Client: The chemical problem here is a site with mixed demands. Acidic and basic side chains lie close together, exposed backbone needs hydrogen-bonding partners, and a small greasy patch sits to one side. A binder has to match charges without misplacing any. The target is a DUF3088 domain-containing protein from bacteria, and the binder is an antibody Fv, a VH paired with a VL.
Target sequence: MTKDKLFLLKPDFMDGTEGPFYCPESAPIEGLLSYYPKLREELEVSYLDFPRPRQAISAEIGAENQGMPVLVLKTGGNLPEGVLAGEALGKKFISGDKEICRYLSEVYGIGRAHP
Starting binder, VH and VL: VH: QVQLVESGGGLVQPGGSLRLSCAASGLTIENYWMNWVRQAPGKGLEWVSVISYSGSTNYADSVKGRFTISRHNSKNTLYLEMNSLRPEDTAVYYCARGSENQDRYLAVWGQGTTVTVSS VL: DIQLTQSPSSLSASVGDRVTITCQASQDDVGYYNWYQQKPGKAPKLLIYDARTLHTGVPSRFSASGSGTDFTFTISSLQPEDIATYYCQHYHLSSGSELTFGGGTKVEIK

The predicted pose of the binder on its target:
Amino acid sequence: MTKDKLFLLKPDFMDGTEGPFYCPESAPIEGLLSYYPKLREELEVSYLDFPRPRQAISAEIGAENQGMPVLVLKTGGNLPEGVLAGEALGKKFISGDKEICRYLSEVYGIGRAHP
Amino acid sequence: QVQLVESGGGLVQPGGSLRLSCAASGLTIENYWMNWVRQAPGKGLEWVSVISYSGSTNYADSVKGRFTISRHNSKNTLYLEMNSLRPEDTAVYYCARGSENQDRYLAVWGQGTTVTVSS
Amino acid sequence: DIQLTQSPSSLSASVGDRVTITCQASQDDVGYYNWYQQKPGKAPKLLIYDARTLHTGVPSRFSASGSGTDFTFTISSLQPEDIATYYCQHYHLSSGSELTFGGGTKVEIK
Repeated sequence: MTKDKLFLLKPDFMDGTEGPFYCPESAPIEGLLSYYPKLREELEVSYLDFPRPRQAISAEIGAENQGMPVLVLKTGGNLPEGVLAGEALGKKFISGDKEICRYLSEVYGIGRAHP
Repeated sequence: QVQLVESGGGLVQPGGSLRLSCAASGLTIENYWMNWVRQAPGKGLEWVSVISYSGSTNYADSVKGRFTISRHNSKNTLYLEMNSLRPEDTAVYYCARGSENQDRYLAVWGQGTTVTVSS
Repeated sequence: DIQLTQSPSSLSASVGDRVTITCQASQDDVGYYNWYQQKPGKAPKLLIYDARTLHTGVPSRFSASGSGTDFTFTISSLQPEDIATYYCQHYHLSSGSELTFGGGTKVEIK
């Protein structure tokens, strides 16, 4: 039985000579992991370094889809209506803080983002 | 300080060629999807081309077969090679950096370089 | 192939007025919607991404909303520095990186 895989950017990364940075789209999801610690048990959470290539992501959804945050869906997972998802290498994936948080609310039953 | 600086624009006759350059500083272009977007005089924005993290490319139909996007990673420079130029290619050409997640939005823009195609 | 129709193509309003611009997609493709400001003689600047999220440093008088095919952009209290052309833009998630811009809306002060 496989879990959904969540990839997040490690904080304090450099981009060329600029930095350190944190990822403004990974941070809200890290916040949800803090609010709902049971998500860490239900998800496979990985933290990756900033530079490409990101081999762990590329192995799952191909070299064109290395952006973070990304949630790679387990085999046979249901996609709620209206959720934006990509597909590569036979796997579906959800990118960005807004769509990932929406998916977590609908599928994992955590609170919804306040409008 | 993050900056994109385009160069290589100019006046060229129909059927001619130009190569545009976009020099980046404060960011590493190979970590992003990088784009060219153009704007004809008095007109709106038109997406032209993109190159991905892996070097895959895509083009607007209006330029396919005539334009080639590329990059030189050690120079941190994006290129647009334009061949078989037409008067309708007259525009300001911007380079733009995509978002962390692919090309979802264009977060950083250069100042543009002007290409004029006329007799 | 998605097309974006912005309305109106231009408008004039007074300082302090509420300004609303619409962007309508020709079909409900899977993707993301963004808004850009372009001041005369300048490069475009990202204001709003993912339909409603303000980019860093963008004043709170700018907002946007929408879903499906219908999107709106609002300036709650027009300021003199808001003279610009505003563009909506769609990124199509399933088409391998194709980007589409609306025709633009020119905003002027009366």
How should I read what follows?

Consultant: As computation throughout: the structures and the outcomes are all modelled, and none has been measured. Residues are numbered sequentially along each chain. "The template" means the best design so far, and each variant is compared with it. In the starting model, VH loops cover the target's Asp15, Arg52, Arg54 and Glu64, while VL lies over its Leu84.

Client: What's the likely effect of mutating VH glycine 98 to isoleucine, serine 99 to aspartate and glutamine 102 to arginine, all in the third VH loop?

Consultant: Likely a large loss in predicted binding, so the template stays. Gln102 hydrogen-bonds the target's Asn65; Arg102 instead forms a salt bridge with its Glu25. But the pose shifts, and VH Glu100 loses its hydrogen bond to the backbone of target Met68. Positions 98 and 99 touch nothing steadily before or after. The new salt bridge perhaps doesn't repay the disruption, though the three mutations can't be separated.

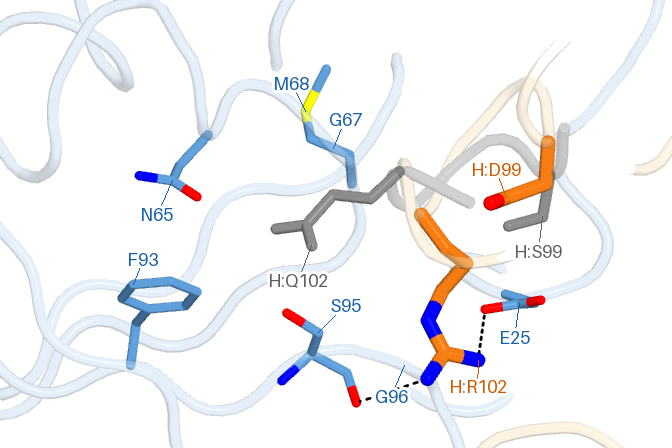
VH glutamine 102 to arginine and serine 99 to aspartate, near target Glu25, Asn65 and Gly96; old side chains gray, new ones orange, target residues blue. In every panel, a dashed line is a polar contact in that particular model; the text follows the consensus of the predictions, so the two can differ.

Client: Is the effect of VH leucine 27 to isoleucine, serine 52 to aspartate and serine 56 to tyrosine on affinity positive, negative, or null?

Consultant: Negative, and strongly so, by prediction; the template is unchanged. In the template, Ser52 and Ser56, both in the second VH loop, hydrogen-bond the target's Glu64, and Leu27 only grazes Asp15. The variant's modelled pose is too uncertain to read contacts from. One plausible factor is that Asp52 would bring a negative charge towards the acidic Glu64.

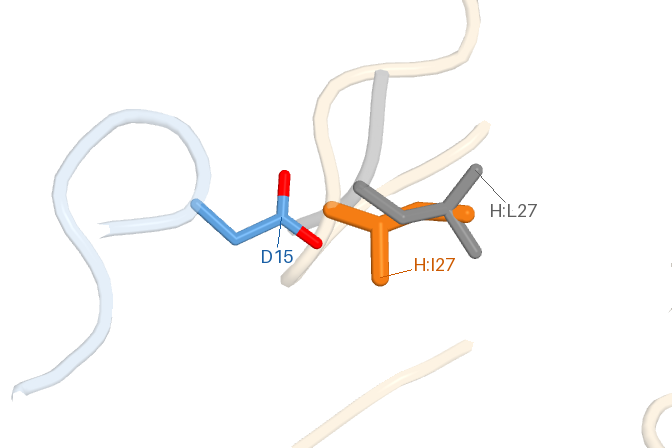
VH leucine 27 to isoleucine, beside target Asp15.

Client: Compare the variant with VH tryptophan 33 to leucine, glutamate 100 to aspartate and glutamine 102 to glycine with the template: which binds the target more tightly?

Consultant: The template does, by prediction, and it stays. Trp33, in the first VH loop, packs on target Glu64; Leu33 makes no steady contact. Glu100 forms salt bridges with Arg52 and Arg54, whereas Asp100 merely brushes Phe50. Gly102 loses the hydrogen bond to Asn65. VH Asp103 picks up a salt bridge with Arg52, which evidently isn't enough. The shorter acid at 100 probably reaches the arginines less well, but all three mutations may contribute.

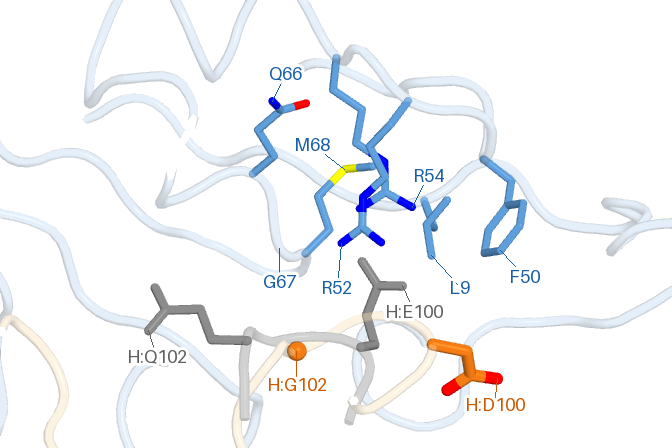
VH glutamate 100 to aspartate and glutamine 102 to glycine, around target Arg52, Arg54, Gly67 and Met68.

Client: Kindly let me know what you would expect VH threonine 28 to glutamine with VL tyrosine 32 to phenylalanine to do to the strength of binding, if anything.

Consultant: Probably strengthen it, so this variant becomes the template. Gln28, in the first VH loop, keeps Thr28's hydrogen bonds to target Asp15 and Gly16 and adds packing on Gly16. In the first VL loop, Tyr32 packs on Leu84 and hydrogen-bonds the backbone of Ser95; Phe32 gives up that bond but packs on both Leu84 and Ala85. A purely nonpolar ring may suit that greasy patch better, though the two mutations came together.

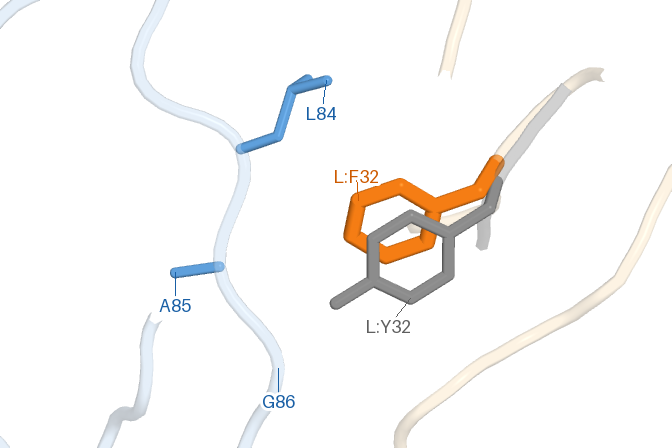
VL tyrosine 32 to phenylalanine, near target Leu84, Ala85 and Gly86, with the old binder laid onto the new pose.

Client: Does the variant with VH glutamine 28 to histidine, VH asparagine 31 to phenylalanine and VL tyrosine 49 to glutamate lose affinity for the target?

Consultant: Yes, a large loss is predicted, and the template holds. Asn31, also in the first VH loop, packs on target Phe50 and hydrogen-bonds the backbone of Arg52. VL Tyr49, a framework residue, lightly touches Glu25 and Asp97. The new pose isn't modelled reliably enough to compare contacts. Phe31's side chain cannot hydrogen-bond, and Glu49 would put an acid near two others; either could plausibly hurt.

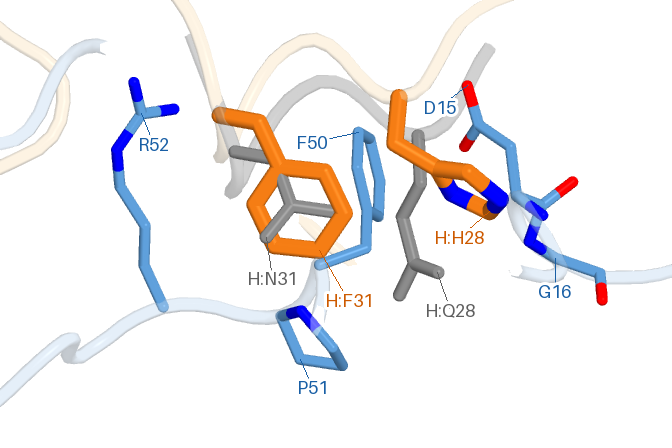
VH asparagine 31 to phenylalanine and glutamine 28 to histidine, near target Asp15, Gly16, Phe50 and Arg52.

Client: What's the likely effect of VH glutamine 28 to glutamate, VH tyrosine 105 to asparagine and VL aspartate 50 to phenylalanine?

Consultant: Likely a gain in predicted binding, and this variant becomes the new template. In the second VL loop, Asp50 only grazes target Leu84, while Phe50 packs on Ser95. Glu28 keeps its backbone hydrogen bond to Asp15 and its packing on Gly16, but loses the side-chain bond to Gly16 and sits near the like-charged Asp15. Asn105, late in the third VH loop, drops a faint touch on Glu25. Phe50's larger contact surface is the likeliest help, though nothing isolates it.

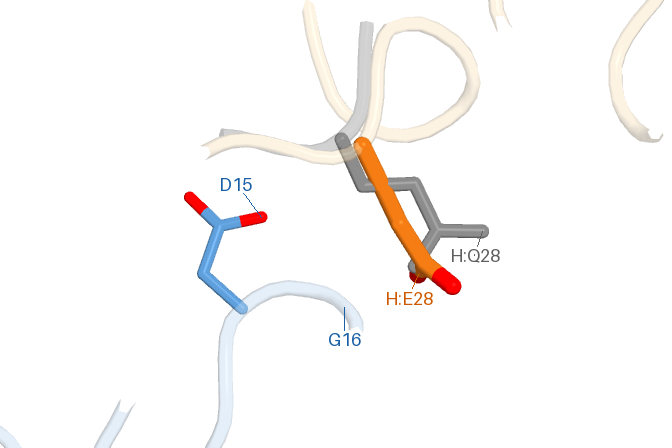
VH glutamine 28 to glutamate, beside target Asp15 and Gly16.

Client: Is the effect of VH asparagine 101 to tyrosine and aspartate 103 to glutamate, both in the third loop, on affinity positive, negative, or null?

Consultant: Negative, by prediction; the template remains. Asn101 both hydrogen-bonds and packs on target Glu25. Tyr101 still packs there, and on Gly96, but loses the hydrogen bond. Glu103 gains hydrogen bonds to the backbones of Gln66 and Gly67, where Asp103 made only light contact. The lost bond to Glu25 is the one visible cost, so the contacts explain this result only partly.

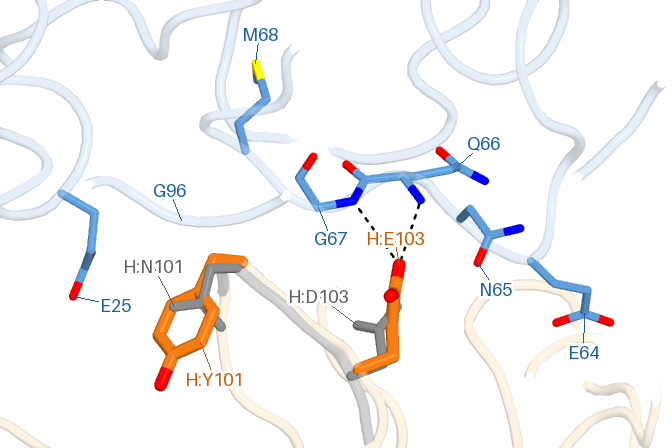
VH asparagine 101 to tyrosine and aspartate 103 to glutamate, near target Glu25, Gln66, Gly67 and Gly96.

Client: Compare the variant with VH tryptophan 33 to isoleucine, VL phenylalanine 32 to tyrosine and VL phenylalanine 50 to aspartate with the template: which binds the target more tightly?

Consultant: The template, by a wide predicted margin, so it stays. Trp33's packing on target Glu64 fades to a light touch with Ile33. Tyr32 loses Phe32's firm packing on Leu84 and Ala85, and Asp50 loses Phe50's packing on Ser95. VH Ser52 and Ser54 also lose their hydrogen bonds to Glu64. Giving up three large nonpolar or aromatic contacts together is a reasonable explanation, but the shares are unknown.

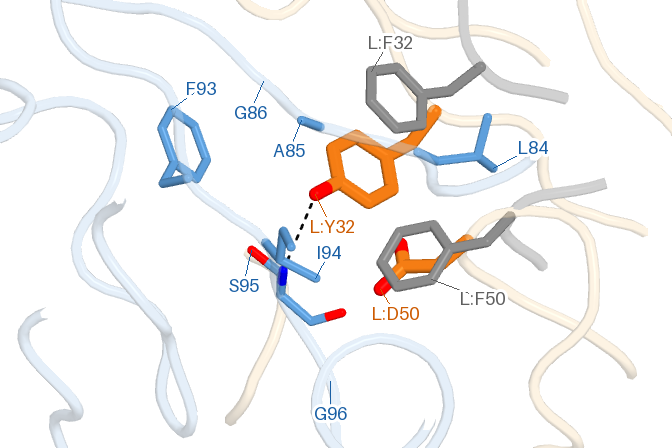
VL phenylalanine 32 to tyrosine and phenylalanine 50 to aspartate, near target Leu84, Ala85 and Ser95.

Client: Kindly let me know what you would expect VH glutamate 100 to aspartate with VL valine 30 to isoleucine to do to the strength of binding, if anything.

Consultant: Probably weaken it, so the template is kept. Glu100 packs on target Leu9, forms salt bridges with Arg52 and Arg54, and hydrogen-bonds the backbone of Met68. Asp100 only skims these residues. VL position 30 has no steady contact with either side chain, so the shorter acid at 100 is the likelier cause, though not a proven one.

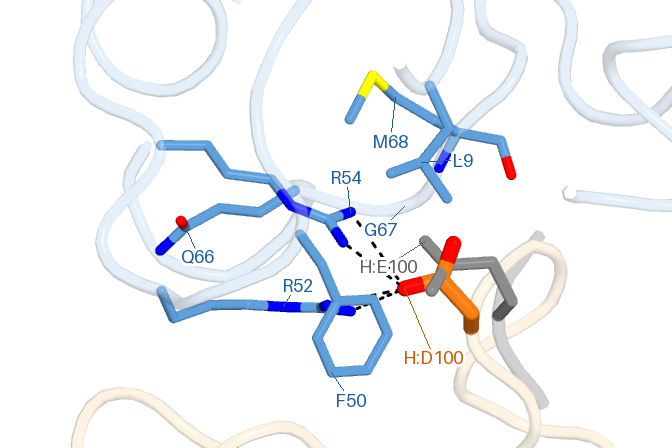
VH glutamate 100 to aspartate, near target Leu9, Arg52, Arg54 and Met68.

Client: Does the variant with VH serine 52 to glycine, VH aspartate 103 to arginine and VL tyrosine 49 to glycine lose affinity for the target?

Consultant: Yes, and the predicted loss is large; the template stands. Gly52 has no side chain to keep Ser52's hydrogen bond to target Glu64. Arg103 gains a salt bridge with Glu25, but VH Asn101 no longer packs on that residue, and Gly49 loses Tyr49's light contacts. The new ion pair may come at the expense of its neighbours; the mutations aren't separable.

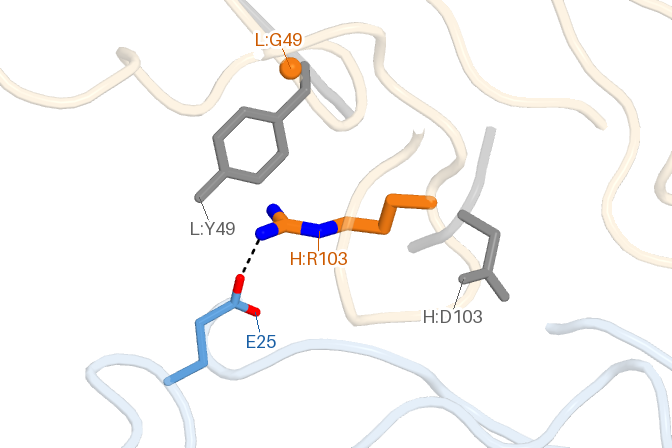
VH aspartate 103 to arginine and VL tyrosine 49 to glycine, near target Glu25, with the old binder laid onto the new pose.

Client: What's the likely effect of VH glycine 26 to tyrosine, VL phenylalanine 50 to methionine and VL leucine 93 to lysine?

Consultant: Likely no real change in predicted binding, so the template is retained. Tyr26, just before the first VH loop's main contacts, packs on target Glu18. Met50 packs on Leu84 instead of Ser95. In the third VL loop, Leu93 packs on Gly86 and Phe93, while Lys93 trades that for a salt bridge with Glu87. Gains and losses seem to balance.

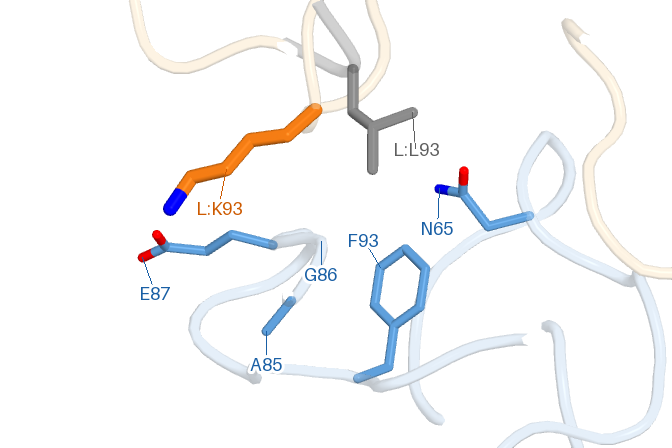
VL leucine 93 to lysine, near target Gly86, Glu87 and Phe93.

Client: Is the effect of VH glycine 26 to tyrosine, tyrosine 53 to glutamine and asparagine 101 to aspartate on affinity positive, negative, or null?

Consultant: Negative, with a large predicted loss; the template is unchanged. Tyr26 again packs on target Glu18. In the second VH loop, Tyr53 packs on Arg52, Glu64 and Gln66; Gln53 hydrogen-bonds Arg52 and the backbone of Ala63 instead. Asp101 still packs on Glu25 but replaces a hydrogen bond with a like charge. That repulsion is a plausible cause, though Ser52, Ser54 and Ser56 also lose their bonds to Glu64.

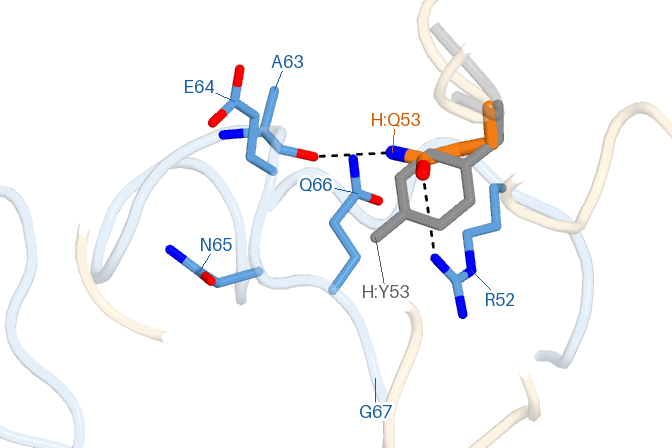
VH tyrosine 53 to glutamine, near target Arg52, Ala63, Glu64 and Gln66.

Client: Compare the variant with VL arginine 52 to tyrosine and leucine 93 to arginine with the template: which binds the target more tightly?

Consultant: The template does, by prediction, and it stays. Arg52, in the second VL loop, forms a salt bridge with target Glu99 and hydrogen-bonds the backbone of Gly82, despite sitting near the like-charged Arg102. Tyr52 hydrogen-bonds Glu99 and Arg102 but, being neutral, cannot form the salt bridge. Arg93 keeps Leu93's packing and adds a hydrogen bond to Ser95, so the change at 52 looks the likelier problem.

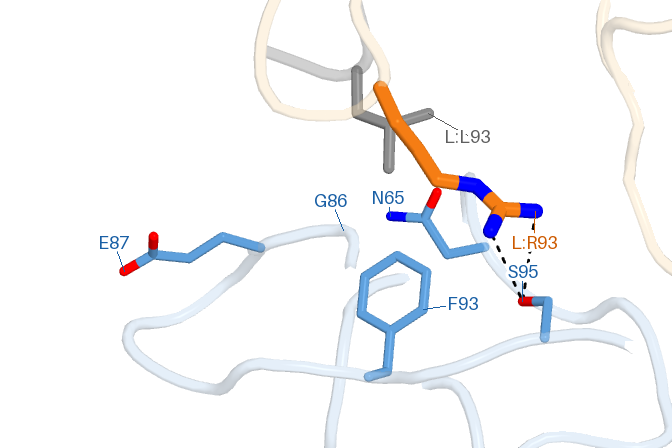
VL leucine 93 to arginine, near target Gly86, Phe93 and Ser95.

Client: Kindly let me know what you would expect VH tyrosine 53 to leucine with VL threonine 53 to isoleucine to do to the strength of binding, if anything.

Consultant: Probably weaken it a great deal, so the template is kept. VH Leu53 still packs on target Arg52 and Gln66, but loses contact with Glu64 and the hydrogen bond to Gln66's backbone. VL Ile53 keeps Thr53's packing on Lys98 and extends it to Glu99. A nonpolar VH side chain that cannot hydrogen-bond probably suits this polar region poorly.

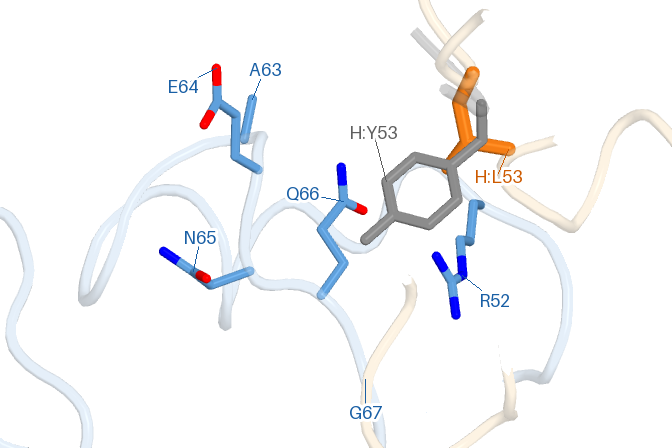
VH tyrosine 53 to leucine, near target Arg52, Glu64 and Gln66.

Client: Does the variant with VH glycine 26 to tyrosine and tyrosine 53 to glutamine, leaving Asn101 alone, lose affinity for the target?

Consultant: No, predicted affinity is about the same, and the template stays. Tyr26 packs on target Glu18, and Gln53 again swaps Tyr53's contacts for hydrogen bonds to Arg52 and Ala63's backbone. Ser52 and Ser54 lose their bonds to Glu64, but VH Arg104 gains a salt bridge with it. Against the earlier variant that also carried Asp101, this singles out aspartate 101 as harmful in that setting, in keeping with repulsion from Glu25.

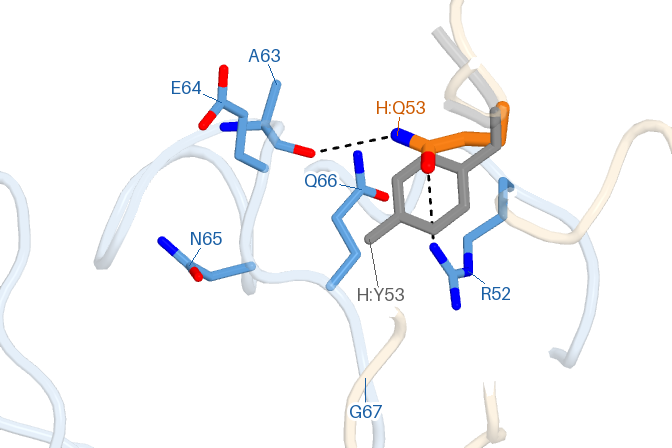
VH tyrosine 53 to glutamine in the variant that keeps Asn101, near target Arg52, Ala63 and Gln66.

Client: What's the likely effect of VL alanine 51 to isoleucine and arginine 52 to threonine?

Consultant: Likely a loss in predicted binding, so the template remains. Thr52 makes no steady contact, giving up Arg52's salt bridge with target Glu99 and its bond to Gly82. Ile51 touches Leu84 as faintly as Ala51 did. VL Ser94 gains contacts with Glu87, which don't compensate. Losing the positive charge at 52 is the likeliest reason.

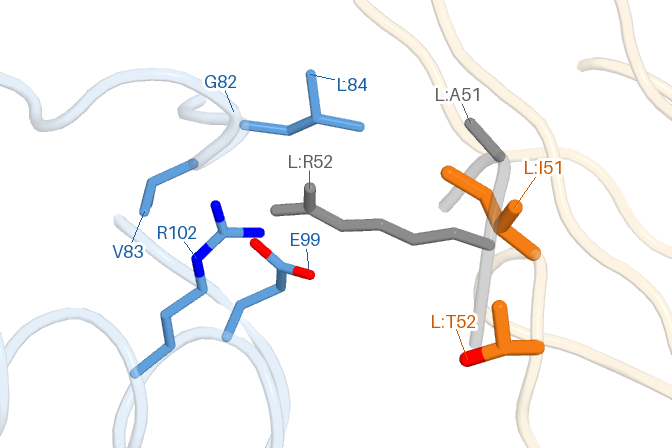
VL arginine 52 to threonine and alanine 51 to isoleucine, near target Gly82, Leu84, Glu99 and Arg102.

Client: Which design is best overall?

Consultant: The one with VH Glu28 and Asn105 and VL Phe32 and Phe50. It is predicted to bind far better than the starting design.
Best design, VH and VL: VH: QVQLVESGGGLVQPGGSLRLSCAASGLEIENYWMNWVRQAPGKGLEWVSVISYSGSTNYADSVKGRFTISRHNSKNTLYLEMNSLRPEDTAVYYCARGSENQDRNLAVWGQGTTVTVSS VL: DIQLTQSPSSLSASVGDRVTITCQASQDDVGFYNWYQQKPGKAPKLLIYFARTLHTGVPSRFSASGSGTDFTFTISSLQPEDIATYYCQHYHLSSGSELTFGGGTKVEIK

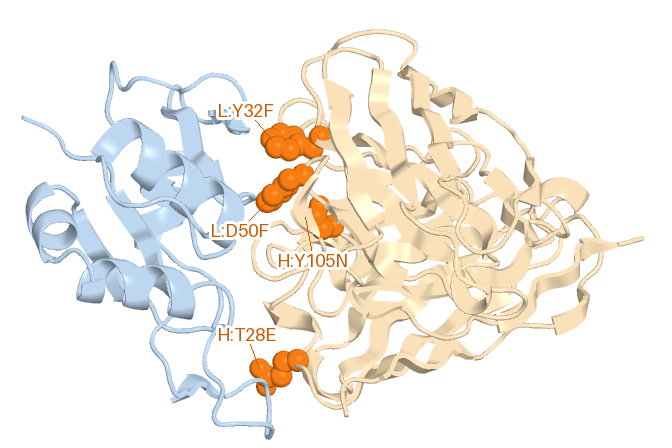
The whole complex, target pale blue and binder pale orange, with side chains that differ from the start as orange spheres.

Client: So what does this target want from a binder?

Consultant: The predictions favor a long acid at VH 100, facing the target's Arg52 and Arg54; aspartate there falls short in both variants that carry it. They favor a neutral, hydrogen-bonding asparagine at VH 101, beside Glu25, and disfavor aspartate. VH 53 wants a side chain that can hydrogen-bond: tyrosine and glutamine look equivalent, while leucine goes with a large loss. VH Trp33 seems worth keeping, since both smaller replacements come with losses, though always in company.

On VL, Arg52 should stay positive to pair with Glu99. Phenylalanine suits position 32, against Leu84 and Ala85, and a nonpolar side chain suits position 50, where phenylalanine and methionine both serve; the evidence for each comes from combined mutations. Position 93 tolerates leucine or lysine.

Avoid adding acids near Glu25 or Glu64, and don't count on a new salt bridge to rescue a variant: arginine at VH 102 or 103 gains one with Glu25, yet both variants are predicted to be much weaker. VH 28 is less clear, because glutamate sits in the best design despite its acidic neighbour, Asp15, and its contacts don't show why.